# A minibinder for a DUF501 domain-containing protein

A phenylalanine on a helix, with aliphatic side chains and charged groups nearby, marks the binding site on this DUF501 domain-containing protein from a Spirochaetota bacterium. Its partner here is a helical minibinder of 65 residues. The structures are computed, and every effect on binding is a judgment drawn from a predicted interface, not a measurement.

Target sequence: MYTLTQRDEQVLRWQLKGTTDAVAGIFEKCDYGFPQIVLLSPKAGSMVDYQSLSNILWLTCPYLNDEIHELENKGYIAKIETFINTDEVLKREMLKAHSHFYFFRKSVYEKYIHKEIEDEYLHVMKRGIGGLQEPVHLKCLHLHYAHYRICESNIAGRIVYHLLQQKVNCDDAICRVSLQK

Starting binder: VPRSSPRFQSMVTFIEQVIERIRAGTGLSFEDARERAAPLMGILVDDIDPEDLADAARERYRARQ

The two are predicted to dock like this:
Amino acid sequence: MYTLTQRDEQVLRWQLKGTTDAVAGIFEKCDYGFPQIVLLSPKAGSMVDYQSLSNILWLTCPYLNDEIHELENKGYIAKIETFINTDEVLKREMLKAHSHFYFFRKSVYEKYIHKEIEDEYLHVMKRGIGGLQEPVHLKCLHLHYAHYRICESNIAGRIVYHLLQQKVNCDDAICRVSLQK
Amino acid sequence: VPRSSPRFQSMVTFIEQVIERIRAGTGLSFEDARERAAPLMGILVDDIDPEDLADAARERYRARQ
Repeated sequence: MYTLTQRDEQVLRWQLKGTTDAVAGIFEKCDYGFPQIVLLSPKAGSMVDYQSLSNILWLTCPYLNDEIHELENKGYIAKIETFINTDEVLKREMLKAHSHFYFFRKSVYEKYIHKEIEDEYLHVMKRGIGGLQEPVHLKCLHLHYAHYRICESNIAGRIVYHLLQQKVNCDDAICRVSLQK
Repeated sequence: VPRSSPRFQSMVTFIEQVIERIRAGTGLSFEDARERAAPLMGILVDDIDPEDLADAARERYRARQ
């Protein structure tokens, strides 16, 4: 995971259309060196930011966001969900991805809050990716794709990767405009 | 899409891995597990014949036997 540089913060302010205060680090950069997947901090001053804790990963690349939104518009959430849920072996594999996401969020909470998770947040931490449960329900392909990049057992995110034809970089270095004066 | 393309080969690798996970979890034959994985091939492409992906996965399986 990359530590944010001043240049990274400048790009992220443009990508997020706002502050970088919730960004704890960068998991992945594109071939042009711009952030694509970030870790959200669950800490907001002395409080816990429930929204950041719920998502924990955020896809910041405008190219990937647009392409994956198009997949959602074409009905791929339902298609992928149906495929995974009709096979008990593949459903079990996706449940491993949910388990990884639970423990990943728990470890991030403990790292940034400096305590064990409190009971009032425990129900958020028990949800799967984007609030999923059994049977597997997909809410957001962006989060599944982001999680796949750190967890190979996220079959939903891996299907998204192949639907993108493995083209995970834009052609034009879109984010370079954030660095122009 | 040419069979030699990185895109085609990467999809075959993914399909092969899904088939092998189903086989490991069920003990099914290659062909029976491939039939369970068949909807994935229809999801992944609309510009490639799913049978070409299935044939390539079968070729790789036979080569390993």

Mutations are always in the binder, and every residue cited with a number above 65 belongs to the target. The phenylalanine is F83, on a helix that also carries Y76 and K79 and leads to D87. Another target helix supplies R158, I159 and H162, followed by a loop bearing Q165 and Q166. The binder meets this surface with its first two helices. Each variant is made from the running best, initially the starting design.

(1) L44Q alters a helix 2 leucine that rests against target I159. Compared with the running best, the variant shows a large predicted loss of affinity, and the mutation is dropped. No reliable complex emerges. Lost hydrophobic contact may contribute, although this does not establish that every polar side chain would fail here.

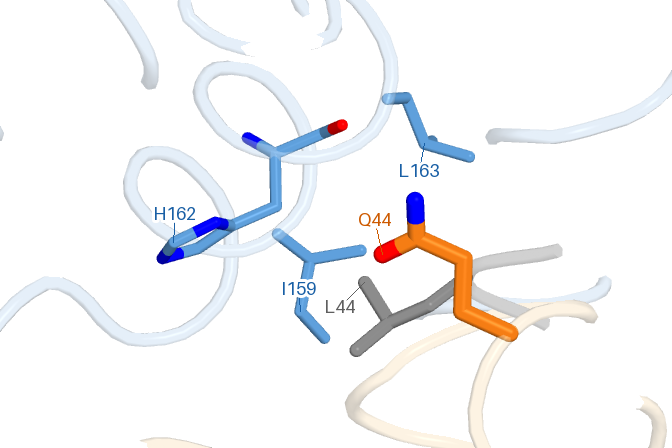
L44Q laid onto the earlier design's pose, with the old side chain gray, the new one orange and target I159, H162 and L163 blue. Throughout, dashed lines are the polar contacts of just the one model drawn; a bond that most other predictions lack is treated as absent in the text.

(2) A24R/P39G changes an alanine with no steady target contact and a proline that lies against F83. Predicted affinity falls sharply, and both mutations are discarded. The binder's placement becomes uncertain. Glycine could remove packing and loosen helix 2, but the added arginine may also be responsible.

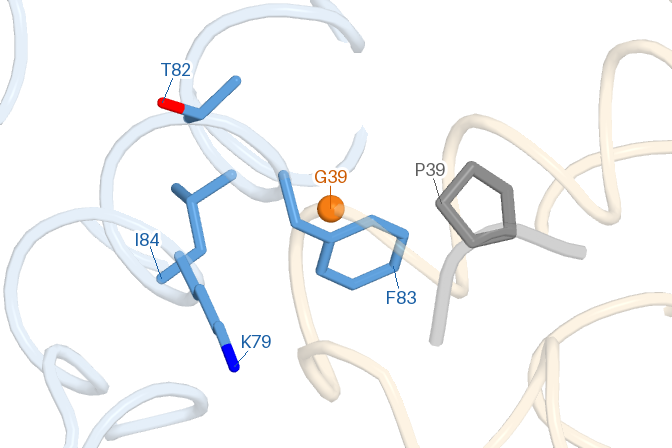
P39G laid onto the earlier pose, with target K79, T82, F83 and I84.

(3) F14Q/R36H replaces a helix 1 ring that touches R158, I159 and H162, and a helix 2 arginine that forms a salt bridge with D87. Calculations indicate that the pair strongly disfavors complex formation, so it is set aside. No dependable pose is found. Glutamine lacks the broad aromatic face, and histidine is shorter than arginine and mostly uncharged; either could matter.

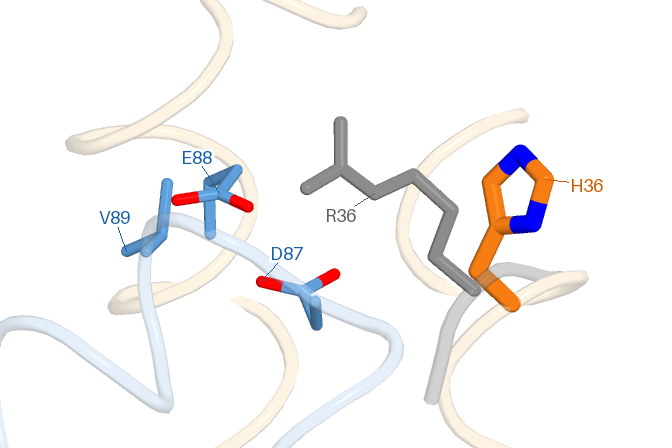
R36H laid onto the earlier pose, with target D87, E88 and V89.

(4) G42A/E51R changes positions in helices 2 and 3, neither in steady contact with the target. The variant shows a predicted gain in affinity and becomes the running best. The new residues make no steady contact either, so the interface offers no explanation. Alanine may stabilize the helix, or the charge reversal may help indirectly.

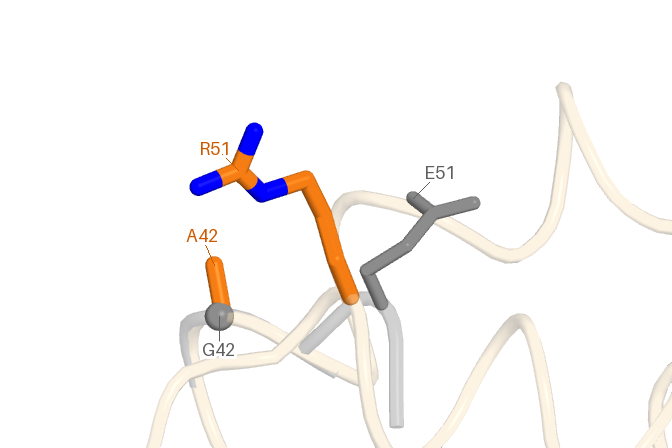
G42A/E51R, with no target residue close enough to be drawn.

(5) Q17E/G25A alters a glutamine hydrogen-bonded to R158 and a glycine that grazes V89. Modelled affinity decreases, and neither mutation is kept. E17 forms a salt bridge with R158, and both A25 and binder I22 meet V89, but I22 leaves D87 and binder I43 leaves K79. The new contacts apparently fail to compensate for the rearrangement.

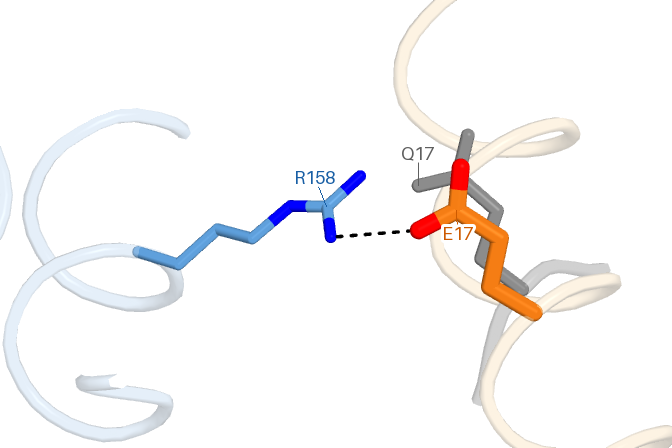
Q17E with target R158.

(6) F14H/L40V changes the ring lying against R158, I159 and H162, together with a leucine touching F83 and I159. The pair is computed to weigh heavily against binding and is rejected. The binder has no well-defined placement. Both replacements are smaller and histidine is more polar, so the hydrophobic center may be underfilled.

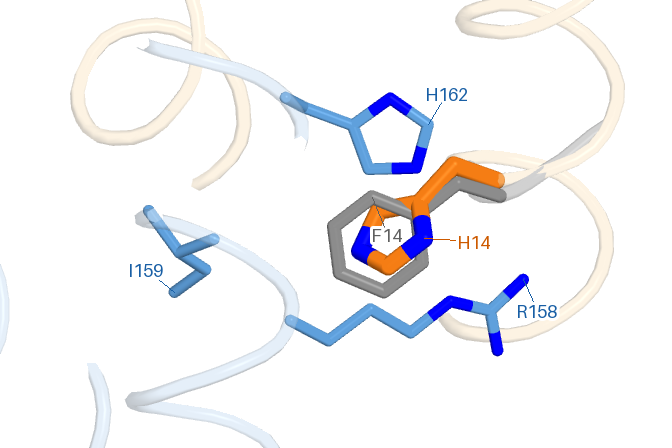
F14H laid onto the earlier pose, with target R158, I159 and H162.

(7) S10K/R36F replaces a serine hydrogen-bonded to Q166 and the arginine paired with D87. The variant shows a large expected loss of affinity, leaving the running best unchanged. No trustworthy complex is obtained. Lysine may crowd the serine's position, and phenylalanine cannot form the salt bridge, but their effects are not separable.

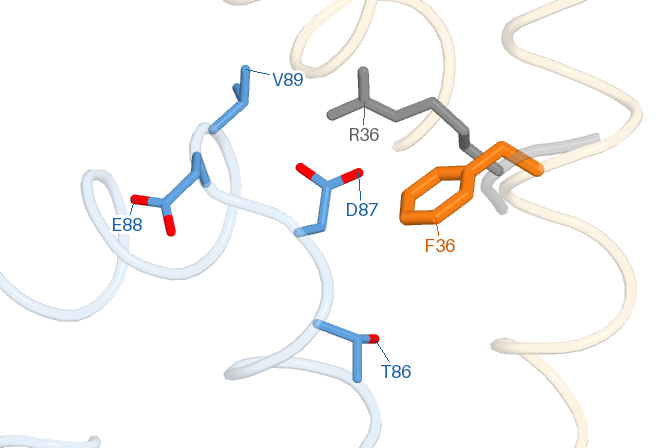
R36F laid onto the earlier pose, with target T86, D87, E88 and V89.

(8) M11Q/L44I changes a methionine that brushes H162 and a leucine now only lightly touching I159, H162 and L163. Predicted affinity drops steeply, and the pair is abandoned. Q11 settles against H162, I44 keeps the same light contacts, and binder R7 gains a hydrogen bond to Q165. These contacts do not explain the loss.

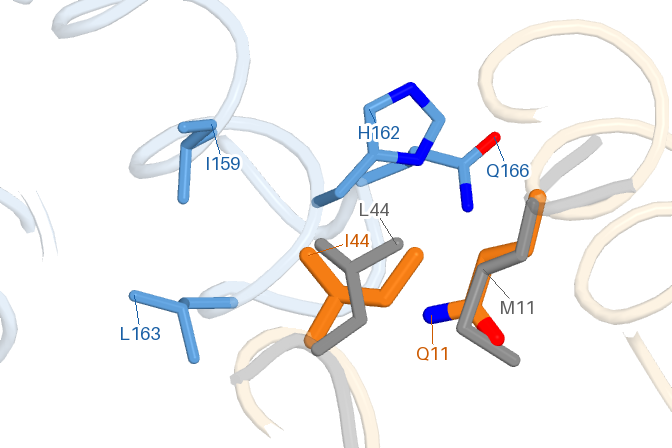
M11Q/L44I with target I159, H162, L163 and Q166.

(9) R21L/L44N replaces an arginine that lies against E93 and forms a salt bridge with it, and the leucine skirting I159, H162 and L163. Calculations indicate that the pair strongly favors complex formation, and it becomes the running best. L21 still touches E93 without the salt bridge, while N44 just reaches L163. The pose shifts: binder S10 gains side-chain and backbone hydrogen bonds with H162, while V18 leaves L90, I22 leaves D87 and P39 leaves F83. The new seating probably accounts for the gain, though neither mutation alone can be credited.

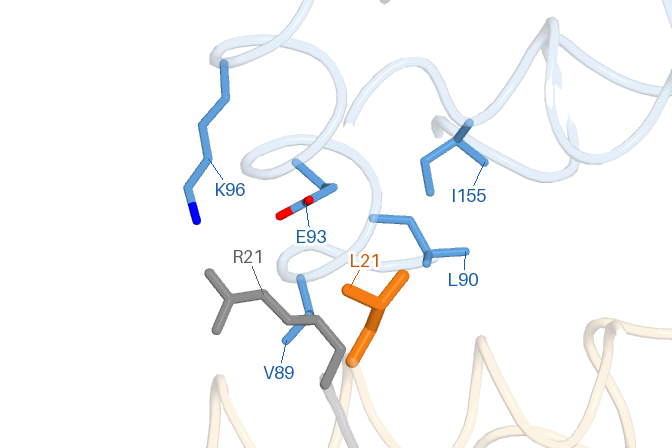
R21L with target V89, L90, E93, K96 and I155.

(10) R7Y alters a helix 1 arginine resting against Q165. The variant shows essentially no change in predicted affinity and is not adopted. Tyrosine keeps the contact, and binder M11 now meets L163. This position seems to need no positive charge.

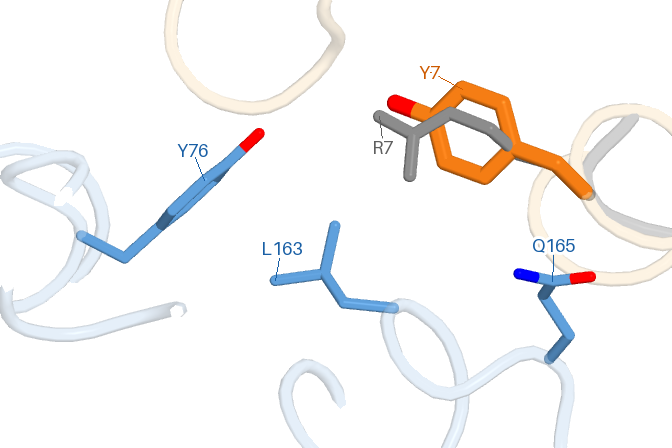
R7Y with target Y76, L163 and Q165.

(11) I43M changes a helix 2 isoleucine that touches K79. Computed affinity is greatly decreased, so isoleucine stays. M43 reaches Y76, I80 and F83, binder P39 and L40 regain contact with F83 and I159 respectively, and R7 bonds to Q165. However, S10 loses its hydrogen bonds with H162. The longer side chain may reseat the binder at the expense of that network.

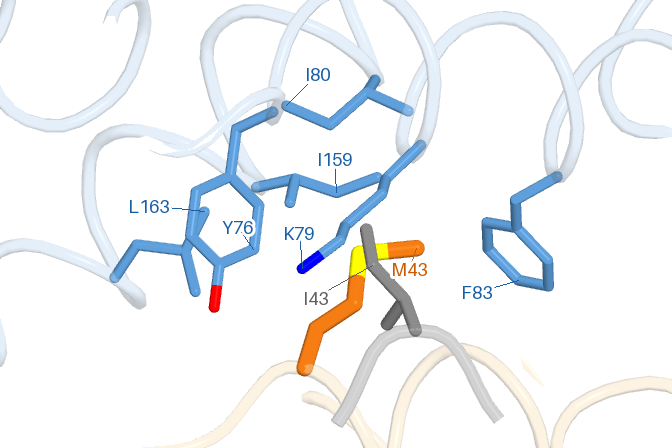
I43M with target Y76, K79, I80, F83, I159 and L163.

(12) S10T adds a methyl group to the serine that hydrogen-bonds with H162 and Q166 and touches Q165. The mutation is predicted to disfavor binding strongly and is discarded. T10 lies against Q165 and Q166 but makes none of those hydrogen bonds. Although the hydroxyl survives, the branch probably prevents the close approach they require.

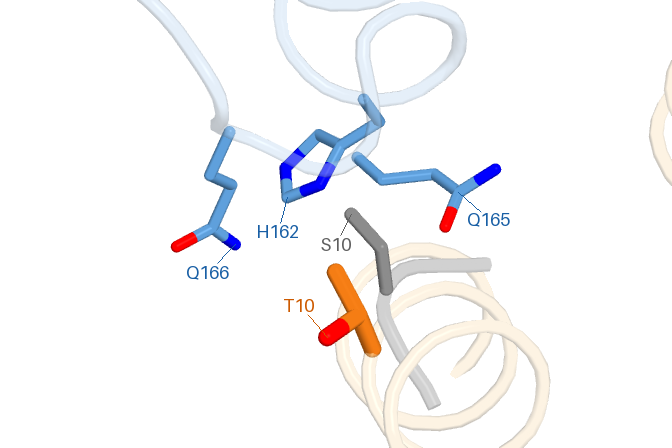
S10T with target H162, Q165 and Q166.

(13) P6N/G25K changes a proline at the fringe of Q165 and a glycine lightly touching V89 and R92. The variant shows a modelled loss of affinity and is not retained. N6 meets Q165, and both K25 and binder L21 meet V89, but K25 also approaches target K96. Charge repulsion is plausible, as is a cost of replacing either the glycine or the proline.

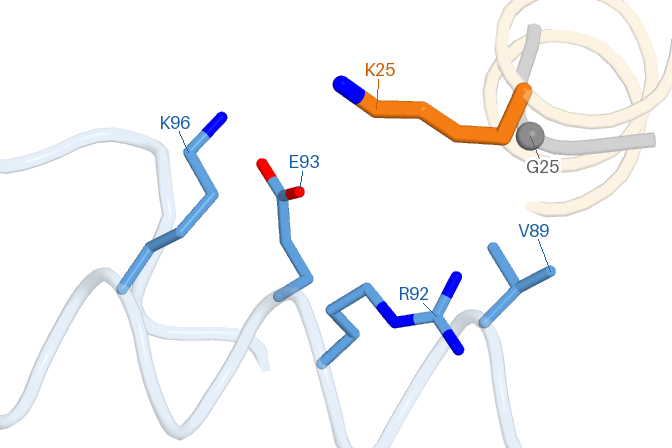
G25K with target V89, R92, E93 and K96.

(14) T13D replaces a helix 1 threonine lying against H162. Predicted affinity increases, giving a new running best. D13 hydrogen-bonds to Q166. In helix 2, I43 moves from K79 to T86, while N44 touches K79 and bonds to the backbone of I80. The carboxylate suits the glutamine's amide donor, and the adjusted helix 2 contacts may add to the benefit.

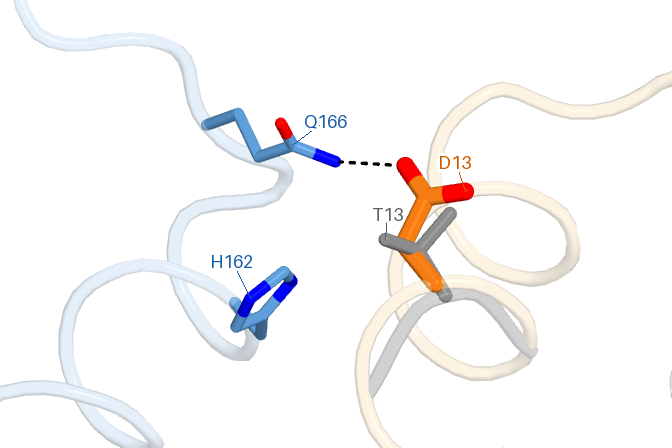
T13D with target H162 and Q166.

(15) L40F enlarges a leucine seated against F83, T86 and D87. Calculations indicate that it strongly disfavors complex formation, and leucine is kept. F40 trades T86 for L90. Binder L21 and N44 find new contacts, but S10 loses its bond to Q166, F14 leaves F83 and L21 leaves I155. The ring appears too bulky, displacing helix 1 from its partners.

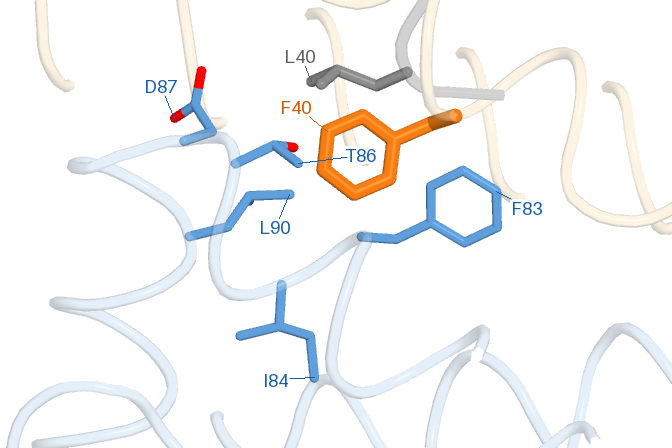
L40F with target F83, I84, T86, D87 and L90.

(16) S10D puts a carboxylate in place of the serine that bonds with H162 and Q166 and touches Q165. The variant shows a large predicted loss of affinity and is rejected. No credible pose remains. Aspartate is larger and lacks serine's hydroxyl donor; like threonine and lysine, it probably does not fit this close network.

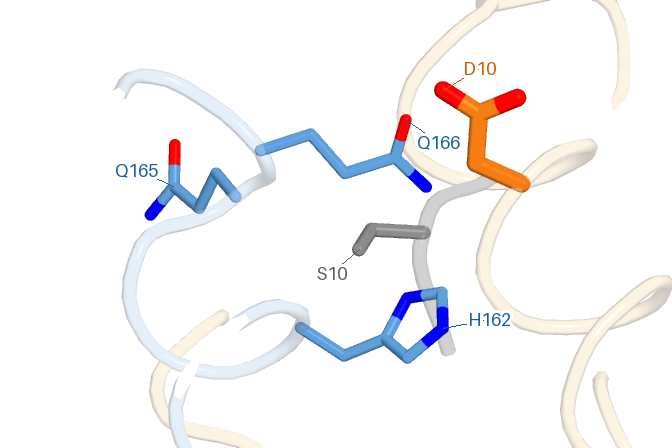
S10D laid onto the earlier pose, with target H162, Q165 and Q166.

The best design is variant 14, which carries T13D/R21L/G42A/L44N/E51R. Its interface is modelled with confidence, and its predicted binding is far better than that of the starting design.

Final binder: VPRSSPRFQSMVDFIEQVIELIRAGTGLSFEDARERAAPLMAINVDDIDPRDLADAARERYRARQ

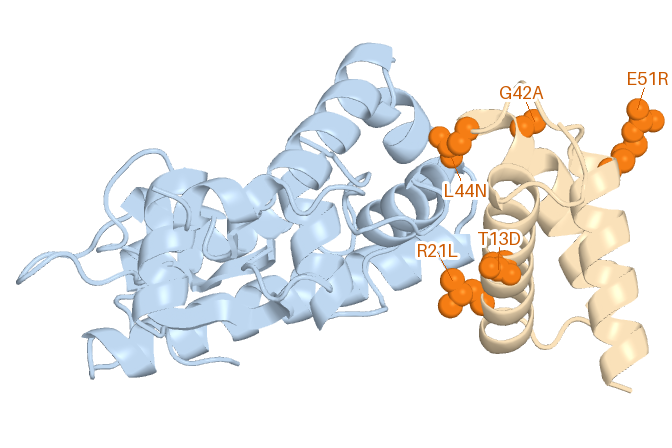
The whole final complex, with the target pale blue, the binder pale orange and side chains that differ from the start as orange spheres.

The predictions favor a closely fitted hydrophobic center around target F83 and I159. Binder F14 lies against F83, R158, I159 and H162, while L40 and I43 cover F83 and T86. Leucine is preferred to phenylalanine at 40, and isoleucine to methionine at 43. The support for an aromatic ring at 14, and for arginine at 36 to pair with D87, comes only from double mutants.

Beside this center, the models favor precise hydrogen bonding: serine at 10 for H162 and Q166, aspartate at 13 for Q166, and a retained glutamine at 17 for R158 and H162. L21, against E93 and I155, is favored jointly with N44, which bonds to the target backbone at Y76 and I80. A42 and R51 likewise help as a pair, away from the interface, and position 7 accepts arginine or tyrosine. The changes to avoid are larger residues at 10, possibly a positive charge at 25 near K96, and added packing that costs the hydrogen bonds of S10.